# Shaping an antibody Fv against ribosomal protein uL30m

A helical lysine stands out in this site, offering both a charged tip and a hydrocarbon stem beside a hydrophobic patch. It belongs to the target, large ribosomal subunit protein uL30m from Pezizomycotina. All structures and outcomes here are computed, not measured.

Target sequence: MSYFRITLTRSGIGMPKRTQGVLKALGLRHRMTTVFYPVTPEVAGQIMRVKELVTVQEVDKPLTKSEVRAERRPDPGFYLESAAPRG

Starting Fv: VH: EVQLVQSGAEVKKPGASVKVSCKASGYRFTIYITHWVRQAPGQGLEWIGYIFALIRLTTYARKFQGRVTMTADTSTSTVYMELSSLRSEDTAVYYCARDKAIFRMELEYWGQGTLVTVSS VL: DVQVTQSPSSLSASVGDRVTITCRSSQSTLDSNGKHLLSWYLHKPGKAPQLLIYEASKRASGVPDRFSGSGSGTDFTLTISSLQPEDFATYYCQQDYSDLITFGQGTKVEIK

Co-folded model of the target and the binder:
Amino acid sequence: MSYFRITLTRSGIGMPKRTQGVLKALGLRHRMTTVFYPVTPEVAGQIMRVKELVTVQEVDKPLTKSEVRAERRPDPGFYLESAAPRG
Amino acid sequence: EVQLVQSGAEVKKPGASVKVSCKASGYRFTIYITHWVRQAPGQGLEWIGYIFALIRLTTYARKFQGRVTMTADTSTSTVYMELSSLRSEDTAVYYCARDKAIFRMELEYWGQGTLVTVSS
Amino acid sequence: DVQVTQSPSSLSASVGDRVTITCRSSQSTLDSNGKHLLSWYLHKPGKAPQLLIYEASKRASGVPDRFSGSGSGTDFTLTISSLQPEDFATYYCQQDYSDLITFGQGTKVEIK
Repeated sequence: MSYFRITLTRSGIGMPKRTQGVLKALGLRHRMTTVFYPVTPEVAGQIMRVKELVTVQEVDKPLTKSEVRAERRPDPGFYLESAAPRG
Repeated sequence: EVQLVQSGAEVKKPGASVKVSCKASGYRFTIYITHWVRQAPGQGLEWIGYIFALIRLTTYARKFQGRVTMTADTSTSTVYMELSSLRSEDTAVYYCARDKAIFRMELEYWGQGTLVTVSS
Repeated sequence: DVQVTQSPSSLSASVGDRVTITCRSSQSTLDSNGKHLLSWYLHKPGKAPQLLIYEASKRASGVPDRFSGSGSGTDFTLTISSLQPEDFATYYCQQDYSDLITFGQGTKVEIK
């Protein structure tokens, strides 16, 4: 079973209420929120309504919120090799 | 890996119709938009329209409204473009193409092209 | 309808030359995400078109870094920093506006 991986790339603030409703139904509340849904015509139709606000990938299985967060982490700064700490 | 393979060349008379096929492999074609683009001899690229098979959505350029129909057969992973009421100016190479990413309009993968000749 | 105009219609250049092609659209290419929905394609006779640049400035996979795109709003430029023999082709810009694609009329680059 394949899934759509959907990431909100721009806030829905200022968009029509119907558009914001679609984002809410998909669970896309904050910029960079990532959600996963099965590939179905209903989900695809919803994504089409907000396609300008999201990026979409097909994946084999969903990731948890912690797994998505882990993909975005920079390398840990445990040893800062004479460099100043990152702010 | 991603391949789009089109049907062979066609010769048609004015007033007839032509149906060009585009068989997809290496990806789930229903979730990507498939476009049709043509180039007449001595002319530039001209976008005809697209089909999104998963939700059966089609969009056609205004020039082709009423003459073009795009369909898909999910069992064979094949998209079809039918152009009716052919004229000599419809002589062109017809390409199918797929978006780079889902719901993007950047045409990264292309079929090999199908020459359609309309002559009396 | 969106109108997309390329300049020049054709040009001749030598291997090693810097080549620039411009594209002007009647409608802004900027989408709601702040991205410029403008792409560049290379087309050689007998072959399918090839995507070179997307989002105005991003190179497609496998495209050499001598190809670059720039511009914003309605005015865009494709630059080939050092023309190679294989770059002889016709180049097209493409705008996506309201789910409709419009190609420029093309620019033929001849190597002399």

Binder residues carry VH or VL and are numbered sequentially along each chain; unprefixed residues are the target's. Initially, VL D99 forms a salt bridge with that lysine, K51, while VH F103 lies against I47, M48, K51 and V56. CDR-H2 covers P41, A44 and M48, and VH R28 pairs with E58. Each candidate is made from, and compared with, the parent sequence, meaning the best design so far.

1. Predicted binding verdict, VH I55W/VL S32K: greatly worsened. In the parent sequence, VH I55 rests on P41 and VL S32 grazes E52 and L53. The candidate cannot be placed reliably on the target, so its contacts are unknown. Tryptophan may be too bulky beside P41, but the two substitutions are not separated.

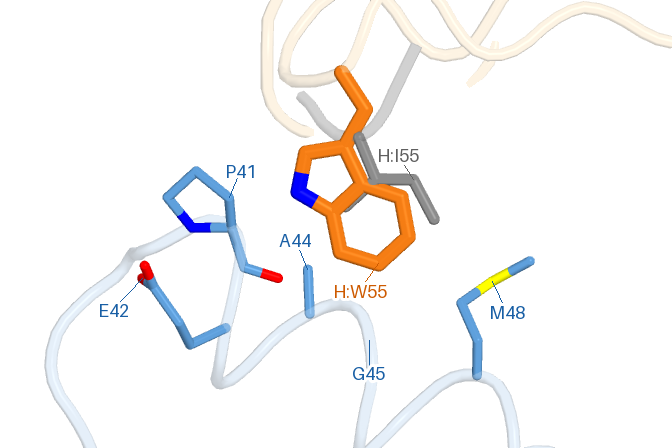
VH I55W near P41, A44 and G45, with the old side chain gray, the new one orange and target residues blue. Each close-up shows one of several predicted models, with close polar atoms joined by dashes; the description keeps to bonds found in a majority of the models.

2. Computed affinity for VL N33G: a large improvement over the parent sequence. This CDR-L1 asparagine touches R10 and L53 and hydrogen-bonds to the E52 backbone. Glycine keeps only a backbone hydrogen bond to R10, while VH F103 gains A44 and VL D31 meets E52, despite their like charges. Removing the side chain may let the Fv settle better. The substitution is carried forward.

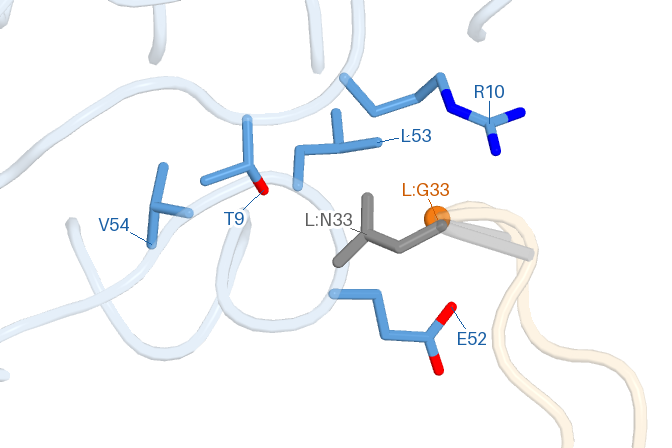
VL N33G with target R10, E52 and L53.

3. VH F103Y versus the parent sequence: predicted to be about equivalent. This CDR-H3 phenylalanine contacts F4, A44, I47, M48, K51 and V56. Tyrosine retains packing with I47 and M48, and both it and VH R104 gain backbone-mediated hydrogen bonds with K51. Polar gains may offset hydrophobic losses. Phenylalanine stays.

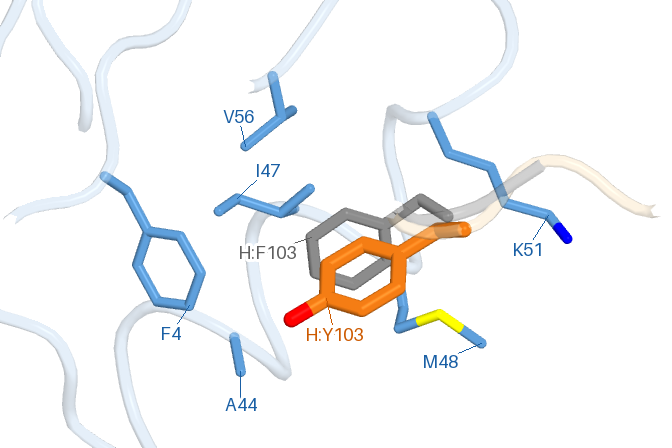
VH F103Y with target I47, M48 and K51.

4. The short version for VL G33S: likely worse binding. Serine trades glycine's backbone bond to R10 for packing there and a hydrogen bond to the E52 backbone. Asparagine makes those contacts too and also trails glycine, suggesting that flexibility or small size matters more here.

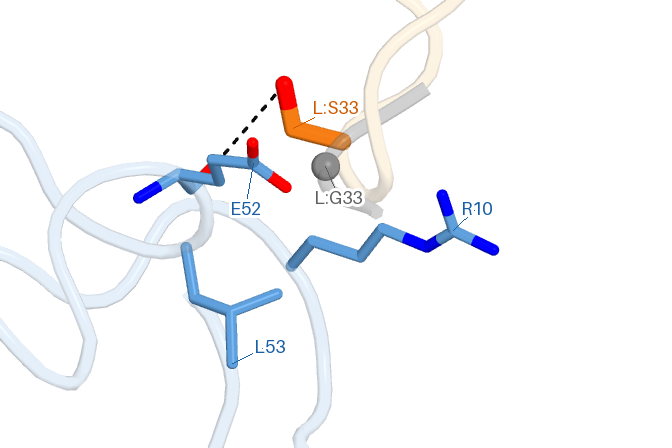
VL G33S with target R10, E52 and L53.

5. Following VL S32I, the modelled complex is about equally stable. Serine touches M15 and hydrogen-bonds to E52 through both backbone and side chain. Isoleucine instead lies against M15, E52 and L53, with a backbone bond to R10, apparently an even exchange. Serine stays.

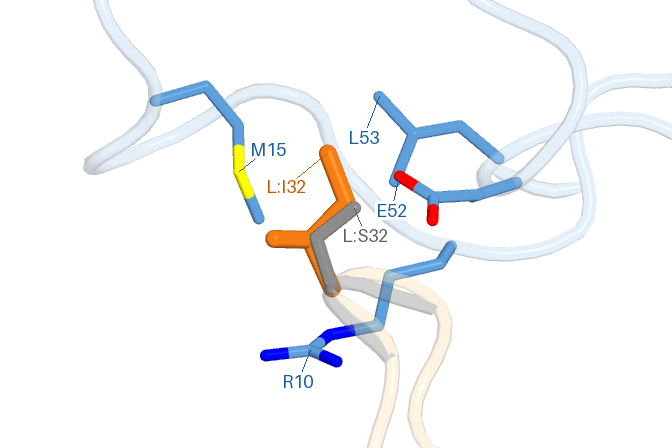
VL S32I with target R10, M15, E52 and L53.

6. Predicted binding verdict, VH L57V: steady. This CDR-H2 leucine only brushes M48, and the shorter valine makes no lasting contact, so there is probably little to lose. VH R28 also leaves V39. The parent sequence stands.

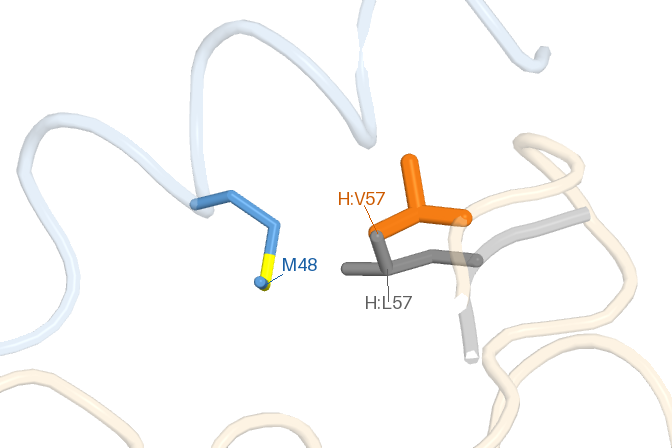
VH L57V with target M48.

7. Computed affinity for VH F52V/VH I102W: a steep decline from the parent sequence. Valine loses the phenylalanine's contact with M48, and tryptophan keeps only V56 of the V56, Q57 and E58 stretch that isoleucine covers. VH L54 also loses F4 and A44, and VH F103 loses V56. Either substitution could be disturbing the central hydrophobic fit.

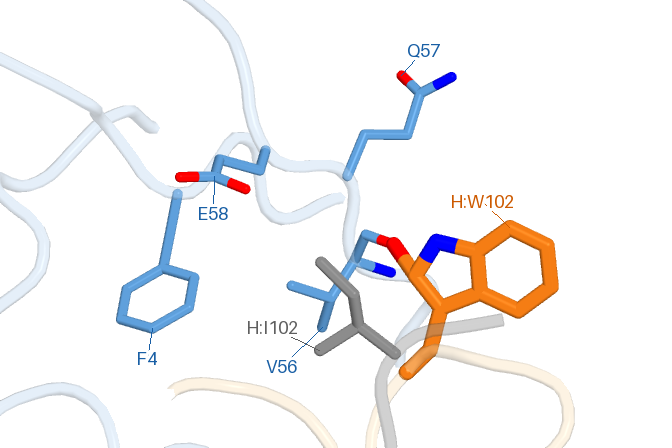
VH I102W with target V56, Q57 and E58.

8. VH R28G/VH L54G versus the parent sequence: predicted to be far weaker. The arginine supplies a salt bridge to E58, and the leucine covers F4, T40, P41 and A44. With both side chains gone, no dependable binding arrangement emerges. Lost packing, lost charge pairing or looser loops could each contribute.

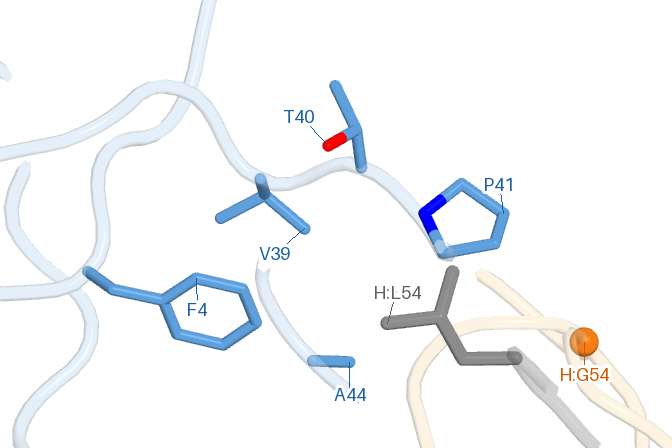
VH L54G with target F4, T40, P41 and A44.

9. The short version for VH I55L/VH L57E: likely no change. Leucine keeps isoleucine's contacts with P41 and A44 and adds G45, consistent with a helix surface that accepts medium aliphatic side chains. Glutamate at VH 57 remains at the fringe of M48. Neither substitution is kept.

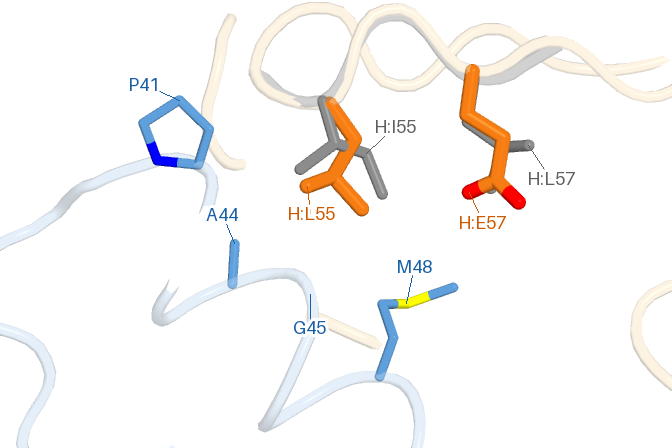
VH I55L/VH L57E with target P41, A44, G45 and M48.

10. Following VH A101E/VL D31S, the modelled complex is more stable. Serine still touches E52 but removes a negative charge beside it, while VH 101 makes no persistent contact as either residue. Elsewhere, VH I33 gains M48, VH I55 gains G45 and VH R104 bonds to the K51 backbone, though some packing on V39, K51 and E58 disappears. Neither substitution can be credited alone, and both are carried forward.

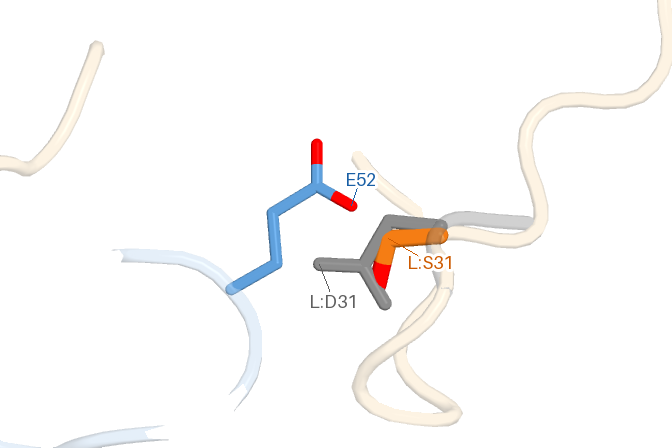
VL D31S with target E52.

11. Predicted binding verdict, VL S31H/VL S32W: worsened. Histidine stays against E52. Tryptophan spreads over M15, T19 and L53 but gives up serine's hydrogen bonds to E52, and VH R104 loses its bonds to the K51 and V54 backbone. Two adjacent rings may be more than this loop can seat comfortably.

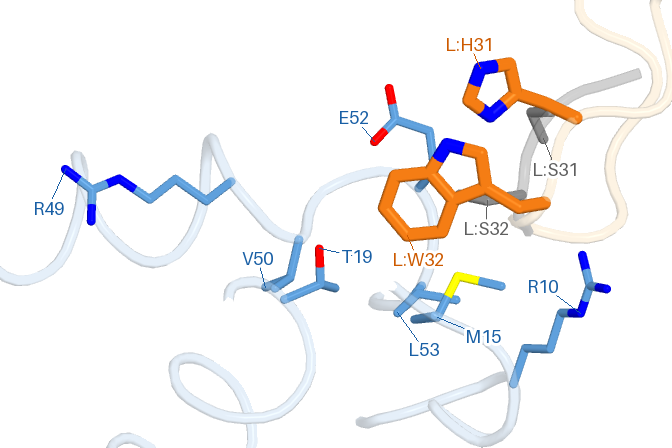
VL S31H/VL S32W with target M15, T19, E52 and L53.

12. Computed affinity for VH R28T/VL S32I: no real departure from the parent sequence. Threonine replaces the E58 salt bridge with a hydrogen bond and loses arginine's bond to S2. Isoleucine drops serine's side-chain bond to E52 but adds packing and a backbone bond to R10. The exchanges seem to balance, and neither is kept.

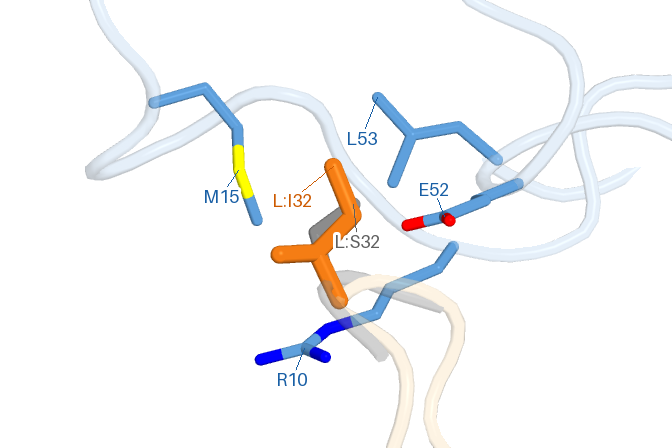
VL S32I with target R10, M15, E52 and L53.

13. VH R104Y versus the parent sequence: predicted to be weaker. Both residues hydrogen-bond to the backbone of K51 and V54, and the tyrosine and VH F103 even add contact with K51. The contacts do not explain the decline; arginine's charge or flexibility may matter.

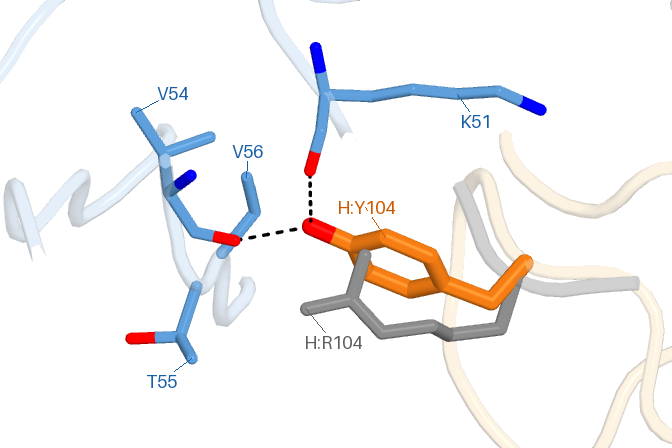
VH R104Y with target K51 and V54.

14. The short version for VH L54I/VL S31D: likely no change. Isoleucine covers T40, P41 and A44 just as leucine does. Aspartate restores the like charge beside E52, while VL K35 gains a bond to the E52 backbone. This cautions against attributing candidate 10 to charge relief alone. The parent sequence stands.

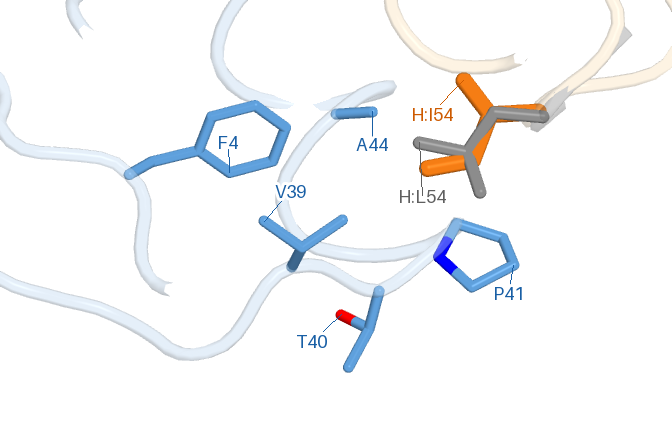
VH L54I with target T40, P41 and A44.

15. Following VH R28T/VH L54I, the modelled complex is about equally stable. Threonine again hydrogen-bonds to E58, and isoleucine preserves leucine's packing. VH I31 gains F4 as VH I33 leaves M48 and VH I55 leaves G45. The E58 salt bridge looks replaceable, though neither substitution is adopted.

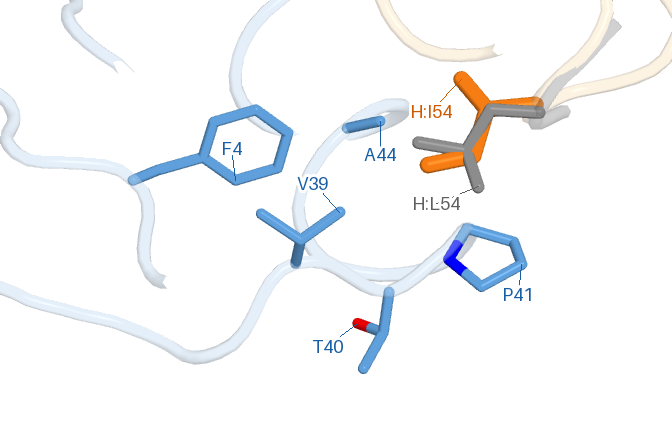
VH L54I with target F4, V39, T40, P41 and A44.

16. Predicted binding verdict, VL S31N/VL S32K: steady. Asparagine stays on E52, while lysine touches M15 and E52 and bonds through its backbone to R10 and E52. VH R104 loses its bonds to K51 and V54, so that loss alone probably does not explain candidate 11. Tolerance of lysine also points toward VH I55W in candidate 1, although the parent sequence differs. Both serines stay.

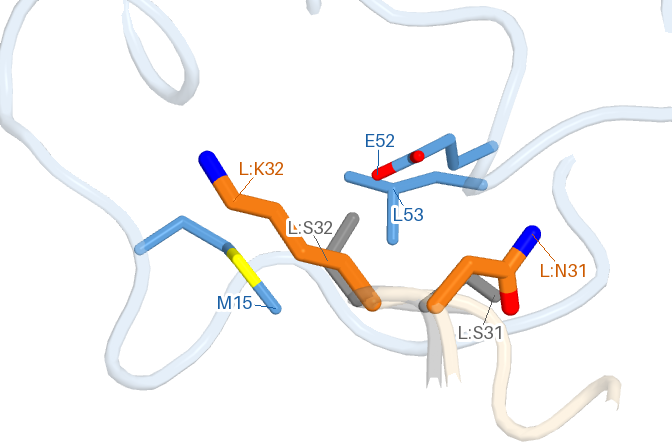
VL S31N/VL S32K with target M15, E52 and L53.

17. Computed affinity for VH R28L/VH I31V: essentially that of the parent sequence. Leucine lies against E58 without arginine's salt bridge or bond to S2, and valine adds F4 and V39 to isoleucine's contact with E58. Extra nonpolar contact may compensate for the polar losses in CDR-H1. Neither substitution is kept.

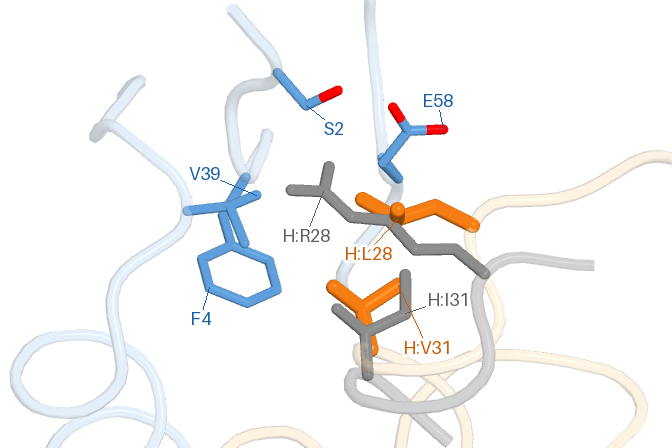
VH R28L/VH I31V with target S2, F4, V39 and E58.

18. VH I31V/VL L37F versus the parent sequence: predicted to be weaker. Where isoleucine rests on E58, valine now only skims V39 and E58. Phenylalanine presses against E52, which leucine hardly reaches. Since valine is tolerated in candidate 17, a nonpolar ring beside the carboxylate is the likelier problem, but it is not tested alone.

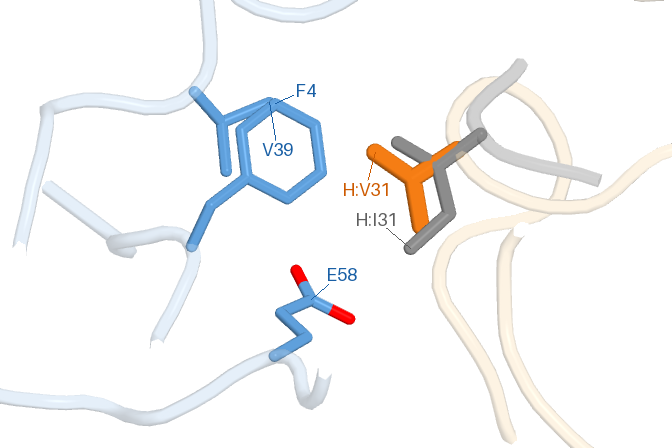
VH I31V with target F4, V39 and E58.

The best design overall is candidate 10, carrying VH A101E/VL D31S/VL N33G relative to the start. It is predicted to bind far better than the starting Fv, and its interface is modelled with confidence.

Final Fv: VH: EVQLVQSGAEVKKPGASVKVSCKASGYRFTIYITHWVRQAPGQGLEWIGYIFALIRLTTYARKFQGRVTMTADTSTSTVYMELSSLRSEDTAVYYCARDKEIFRMELEYWGQGTLVTVSS VL: DVQVTQSPSSLSASVGDRVTITCRSSQSTLSSGGKHLLSWYLHKPGKAPQLLIYEASKRASGVPDRFSGSGSGTDFTLTISSLQPEDFATYYCQQDYSDLITFGQGTKVEIK

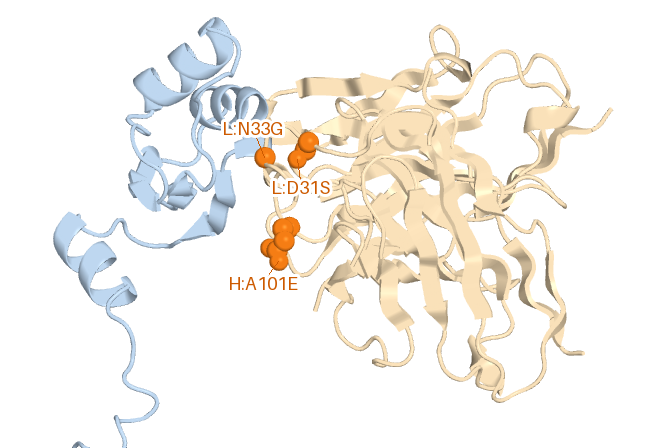
The whole final complex, with the target pale blue, the binder pale orange and side chains that differ from the start as orange spheres.

For this target, the predictions favor a hydrophobic center supplied by VH. VH F103 covers F4, A44, I47, M48 and V56, VH I102 lies on the neighboring strands, and VH I33 and VH F52 meet M48. At VH 54 and VH 55, either leucine or isoleucine suits the surface around P41 and A44. Polar contacts border this center: VL D99 pairs with K51, and arginine is preferred to tyrosine at VH 104, beside the K51 and V54 backbone.

The clearest single preference is glycine at VL 33, ahead of both serine and asparagine. Serine at VL 31 and glutamate at VH 101 are favored as a pair, while VH 28, VH 57 and VL 32 each accept several chemistries. The predictions advise against stripping the side chains from VH 28 and VH 54 together, and they urge caution with new aromatic bulk. Every candidate that puts an aromatic ring where there was none fares worse, although most of those also carry a second substitution.